# A minibinder against a Sphingobacterium cyclic nucleotide-binding domain protein

The target is a cyclic nucleotide-binding domain-containing protein from an unclassified Sphingobacterium, possibly just one domain of it.

Target sequence: MLSNFKNHIGKHVAISDEQFEAIVPYFEVLDVKKKAHLQNPGQAHLYNYFVLDGCLRMYTLHEKGQELTCDFALESWWICDQKAYIGKQESNCAIQAVENSRILRISRDQELLLLQEQAFIQSYFLQVYQKAYAAAQFRNKLFKLHSKEEIFIQFNNNFPDFVQRVPQYLIASYLGLTPEYLSEIRKKMFS

Starting minibinder, 64 residues: MTEEEREKALEELKEEIRREGEEAKKFGYKGRLSMNAMFDIYFDFKDKGFSFDEVIEIAKEVLS

Folding the sequences together gives this model.
């Protein structure tokens, strides 16, 4: 059932069947429908989410109710409002399934207990957080160095399957464009 | 790093990219990789001297 998760961990740290069975009880498995929310803005009981299959996004609301998409997670990636999760505070972010998804979730208390009781997994989480930090830095630089149109062109050229998989209005939300303007950009690219 | 070591690392990188492309097809991708997957590969090979841009370009060639 969770062989994909074991294989993913195994790319980062040596893990036996016995060790994997020991960590499984810390997690909950959920199947979520497209557009369903896993977390609502203002929620205080937060989870770290791992994508087994599907796509999640995290977004925040502007004062006028606009959804500002901050991040996506596809298979084998984690997504979490880490500041609120670590601090056990309310999050201003929502987490939503972009498509039908199967995920793992772990509460902060269970994550701390897991790291304490199954020390071998600490190296895995260190690498996960290092990758997440590097990816966040890369995205921050990208958005500062380029126009929104240039960023879309780079995404379309470098990650075309991602651009095709994710609904265009969510890509527009992520780039800070209207869906209409993104449509115009696409028309210019494909004449 | 010697030219021989660089060549060996490049072949290892290409093989990992091919393997990840096959896994991506199981999740509905057409054999190309997401930014998440490319970051995973980049980190697996960070000590071999490949930049993230190099990983992207090599992946485009291998999976084209």

The site includes a target helix bearing K131, A134, A135 and F138, the strand residue W77, and the stretch from N158 to R165. The starting binder lays helix 2 against that helix and W77, while helix 3 meets N158 and F159, and the loop before helix 2 runs past D161. All structures and shifts in binding here come from computation, not experiment. Each round alters the template, meaning the best design so far.

## The binder's helices 2 and 3

Round 1 makes the substitution F43L, and predicted binding is weaker. In the starting design, F43 on helix 2 rests against the target's Q130, K131 and A134. Leucine is still hydrophobic but may be too short to cover that patch. The variant has no reliable pose in which to check this, and F43 stays.

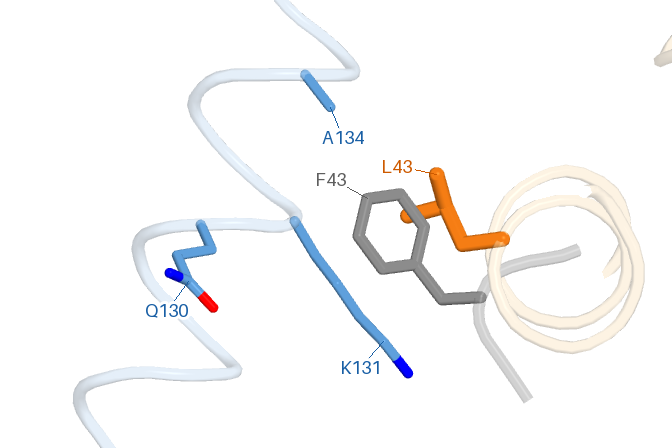
F43L beside target Q130, K131 and A134, with the old side chain gray, the new one orange and target residues blue. Throughout, dashed lines are the polar contacts of just the one model drawn; the text goes by what most predictions agree on, which may be fewer bonds.

In round 2, F39L underperforms in silico. One helical turn from position 43, F39 lies among the target's W77, A134, A135 and F138. Small alanines leave room for a broad ring between aromatic neighbours, and leucine probably fills that space less well. Its placement is uncertain, and the template is unchanged.

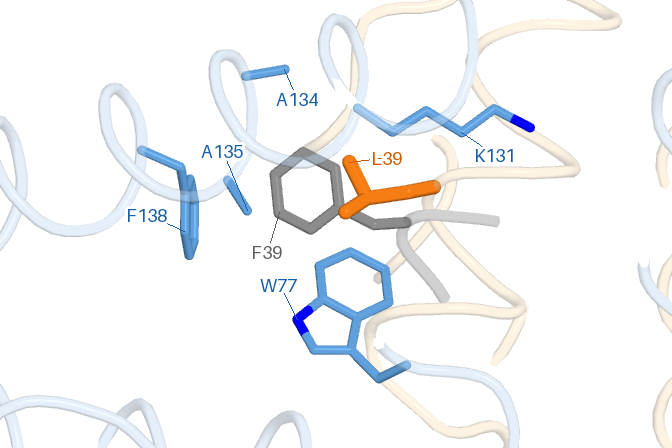
F39L with target W77, K131, A134, A135 and F138.

Round 3 tries K60I, and predicted binding is far weaker. K60 on helix 3 lies against the target's N158 and hydrogen bonds to it. Isoleucine has no side-chain donor to offer that amide, a plausible reason for the drop, though the variant cannot be placed with confidence. Lysine is retained.

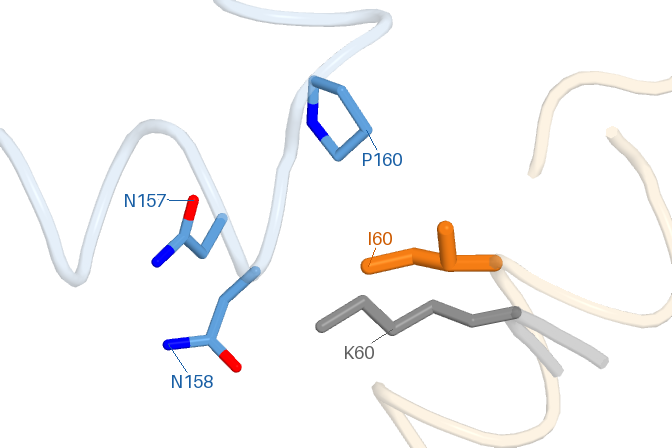
K60I near target N157, N158 and P160.

## The loop alongside target D161

With R32K in round 4, predicted binding is essentially unchanged. Arginine touches the target's P160 and hydrogen bonds through its backbone to D161. Lysine preserves both interactions and also leans on D161. A bond made by the main chain may well be indifferent to so conservative a swap. The template keeps R32.

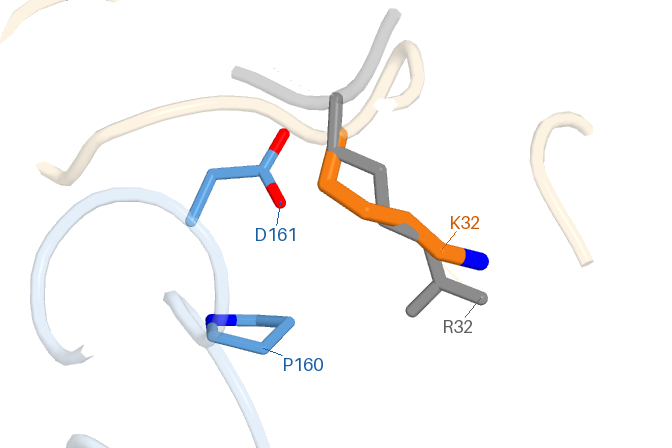
R32K next to target P160 and D161.

K30D, in round 5, underperforms the template in silico. K30 also uses its backbone to bond with the target's D161, but this substitution reverses the charge. Aspartate may be repelled by the nearby carboxylate, although no dependable pose confirms it. The substitution is dropped.

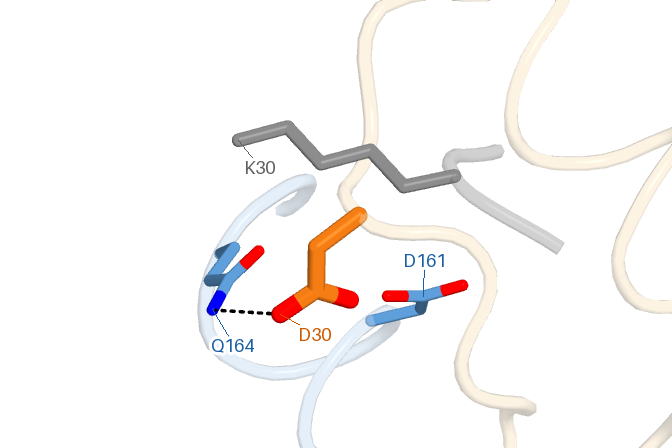
K30D with target D161 and Q164.

Round 6 introduces L33M, and predicted binding is stronger. Leucine only grazes the target's F159. Methionine settles against P160 and D161, and its backbone hydrogen bonds to the main chain of D161 and F162. The flexible, unbranched side chain seems to let the loop come close enough for the backbones to pair. Elsewhere, binder F52 gains contact with target F159, while binder Y29 loses target R165. This variant becomes the template.

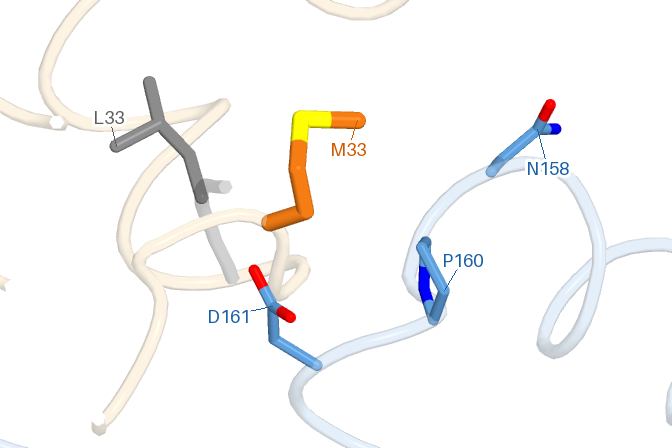
L33M beside target N158, P160 and D161.

## Around target K131, F138 and F159

In round 7, F43Q underperforms by a wide margin in silico. The template's F43 lies on the target's K131 and A134, whereas the glutamine variant finds no trustworthy pose. A polar amide is presumably a poor partner for a methyl group and the hydrocarbon stem of a lysine. Together with round 1, this suggests that both size and hydrophobicity matter, and F43 stays.

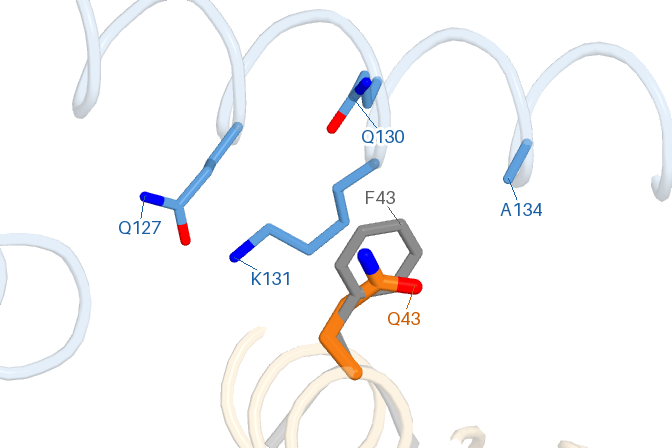
F43Q laid onto the template's pose, with target Q127, Q130, K131 and A134.

Round 8 tests F52L, which weakens predicted binding. From helix 3, F52 spans the target's F138 and F159. Leucine still reaches F138 but loses F159, so the larger ring appears necessary to bridge them. The template keeps phenylalanine.

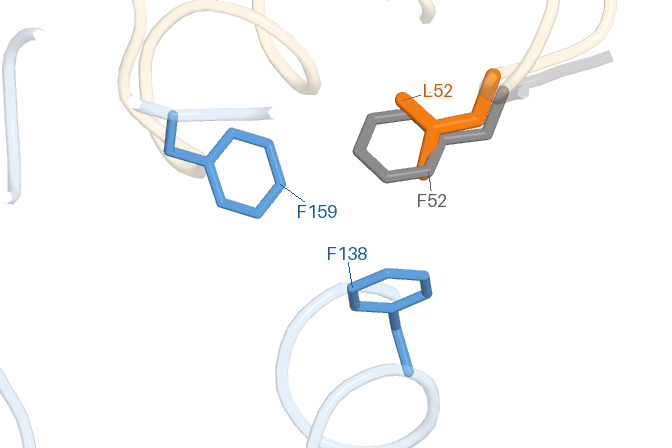
F52L against target F138 and F159.

Round 9 combines M35F and K60Y, and predicted binding is much weaker. In the template, M35 sits among the target's F138, R139 and F159, and K60 bonds to N158. The variant's contacts cannot be read reliably. Round 3 makes the loss of lysine a reasonable suspect, but the two effects are not separated here, and the pair is discarded.

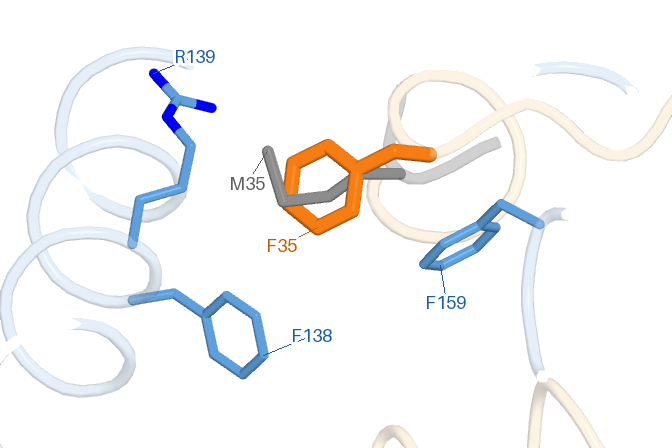
M35F with target F138, R139 and F159.

Round 10 combines Y29H and M35F, and the pair outperforms the template in silico. Y29 has no consistent partner by this point, whereas H29 hydrogen bonds to the target's D53 and E75 and touches R165. F35 keeps methionine's contacts with F138, R139 and F159 and extends to A135. Binder E16 also gains a salt bridge to target K11, binder N36 meets target L74, and binder F39 trades target F138 for K131.

Histidine can donate hydrogen bonds to carboxylates, and phenylalanine suits an aromatic pocket, so either could contribute; neither is tested alone. F35 is at least tolerated, which points further toward K60Y as the problem in round 9. Both substitutions enter the template.

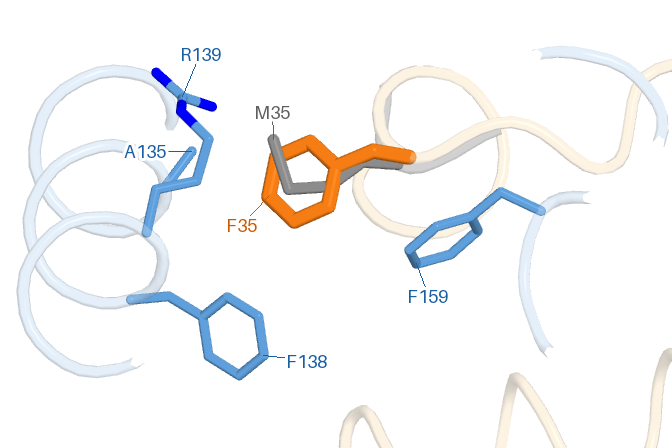
M35F with target A135, F138, R139 and F159.

F39Y and F43L together, in round 11, leave predicted binding far weaker. The template's F39 contacts the target's W77, K131, A134 and A135, and F43 now rests on H12 and K131. No convincing pose emerges for the variant. F43L is already unfavorable alone in round 1, and tyrosine may add the cost of burying a hydroxyl. Neither is kept.

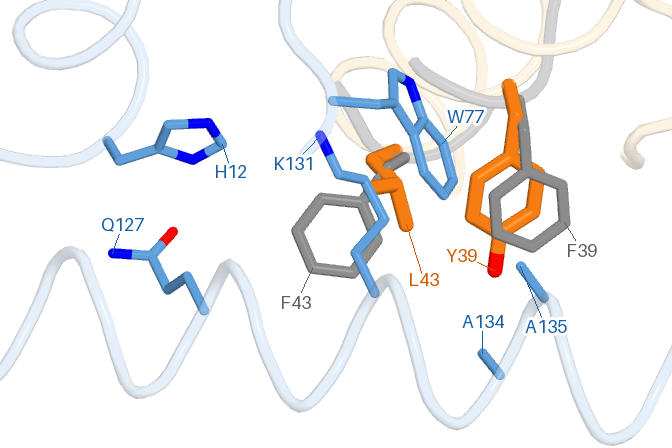
F39Y and F43L laid onto the template's pose, with target H12, W77, Q127, K131, A134 and A135.

## The binder's loop and helix 3

Round 12 pairs K30N with the reversion M33L and underperforms heavily in silico. K30 only brushes the target's D161 and Q164, while N30 rests on D161 and hydrogen bonds to Q164. L33, however, gives up methionine's packing and backbone bonds and merely skims N158, F159 and D161. Binder E16, H29 and F43 also lose their links to target K11, D53 and H12, respectively. Given round 6, losing methionine is the likelier cause, though N30 may share the cost. The template stands.

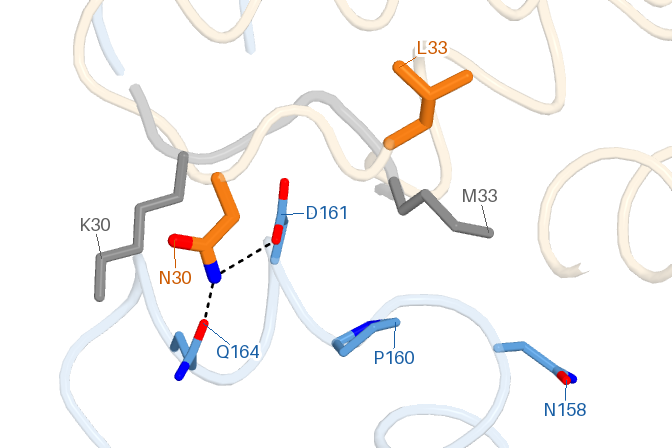
M33L and K30N near target N158, P160, D161 and Q164.

Predicted binding is much weaker with F52Q in round 13. The ring that bridges the target's F138 and F159 gives way to a polar amide, and the binder's position becomes uncertain. Along with the milder loss for leucine, this suggests that the position needs a large nonpolar surface. F52 remains.

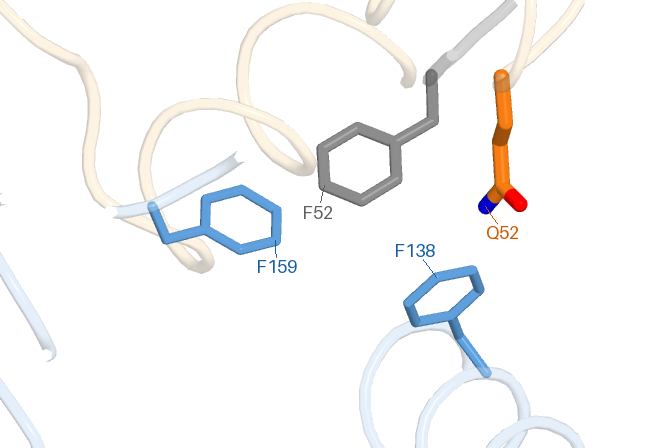
F52Q beside target F138 and F159.

Round 14 brings G31I and S34I, which together fall far short of the template in silico. G31 scarcely meets the target's D161, and S34 lies against F162. Bulky, beta-branched residues could crowd this loop or restrict the backbone shape it needs. Without a credible pose or separate tests, that remains a guess, and both are set aside.

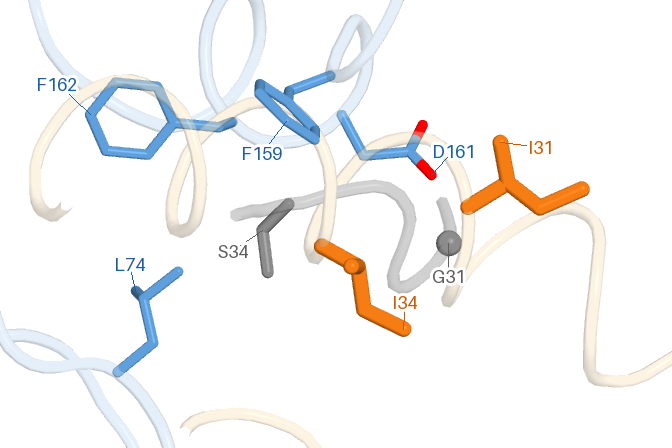
G31I and S34I laid onto the template's pose, with target L74, F159, D161 and F162.

In round 15, F27L with I56A gives far weaker predicted binding. F27 has only glancing contact with the target's N4 and D53, while I56 on helix 3 presses against N158 and F159. Trimming I56 to a methyl group probably removes useful packing, but the variant's pose is unresolved and F27L may also matter. Neither is carried forward.

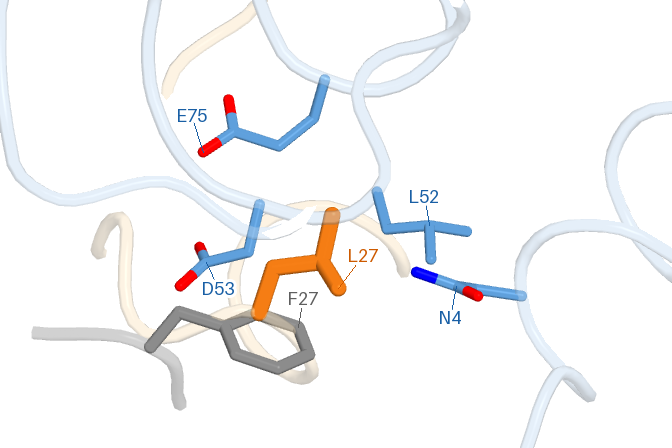
F27L near target N4, L52, D53 and E75.

Round 16 joins F52Q and I56T, and the variant underperforms sharply in silico. Both original residues touch the target's F159, with F52 also on F138 and I56 on N158. Polar replacements presumably spoil this hydrophobic face, though their contacts cannot be assigned. F52Q causes a large loss alone, so little can be concluded about threonine. The template is unchanged.

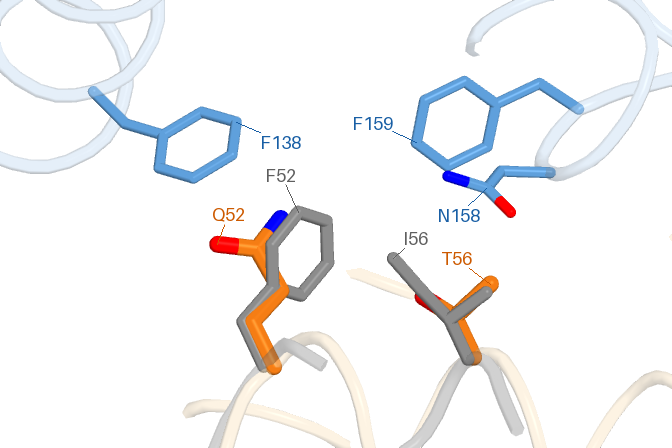
F52Q and I56T laid onto the template's pose, with target F138, N158 and F159.

Round 17 makes the substitution R32I, and predicted binding is stronger. Arginine and isoleucine form the same backbone hydrogen bond to the target's D161, so the contacts at this position do not explain the gain. Nearby, binder K30 comes to rest on target R165, perhaps reflecting an adjustment of the loop. I32 is kept.

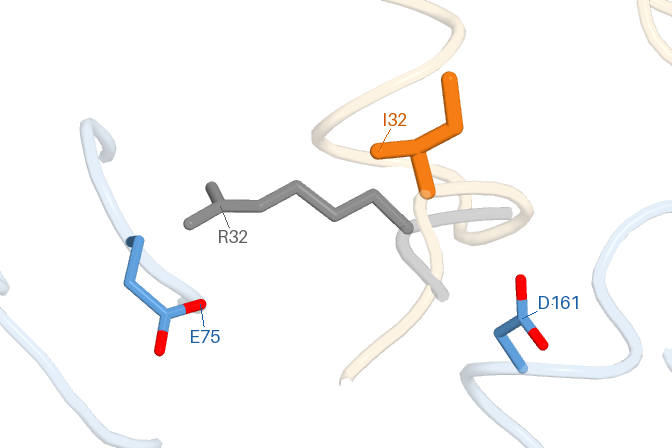
R32I with target E75 and D161.

## The whole interface

The best design is the round 17 variant, carrying Y29H, R32I, L33M and M35F. It far outperforms the starting design in silico, and its interface is modelled with confidence.

Final sequence: MTEEEREKALEELKEEIRREGEEAKKFGHKGIMSFNAMFDIYFDFKDKGFSFDEVIEIAKEVLS

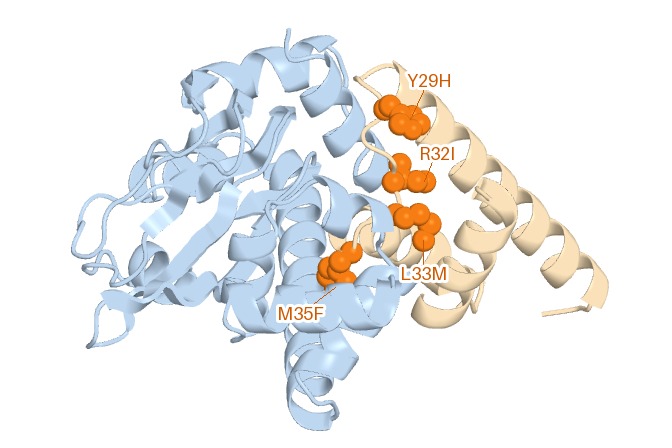
The final complex, with the target pale blue, the binder pale orange and side chains that differ from the start as orange spheres.

The predictions favor an aromatic face on binder helix 2, with F39 against target W77, K131, A134 and A135, and F43 against H12, Q127 and K131. F35 fits beside target F138 and F159, though its benefit is not separated from that of H29, whose hydrogen bonds do not persist in the final model. Polar contacts border this face: binder N36 bonds to target L74 and W77, D40 to W77 and K131, and E20 on helix 1 pairs with K11. These polar positions are untested.

On helix 3, the models prefer a ring at 52 to span target F138 and F159, and lysine at 60 to bond with N158. Hydrophobic I56 probably helps too, although it is only changed in pairs.

In the loop, they favor methionine at 33, with its backbone paired to target D161 and F162, and isoleucine over arginine at 32. Lysine suits position 30, where it ends up in salt bridges with target D53 and E75 despite the like charge of nearby R165.

The changes to avoid, by these predictions, are leucine at binder positions 39, 43 or 52, glutamine at 43 or 52, aspartate at 30, loss of the lysine at 60, and added bulk at 31 and 34 together.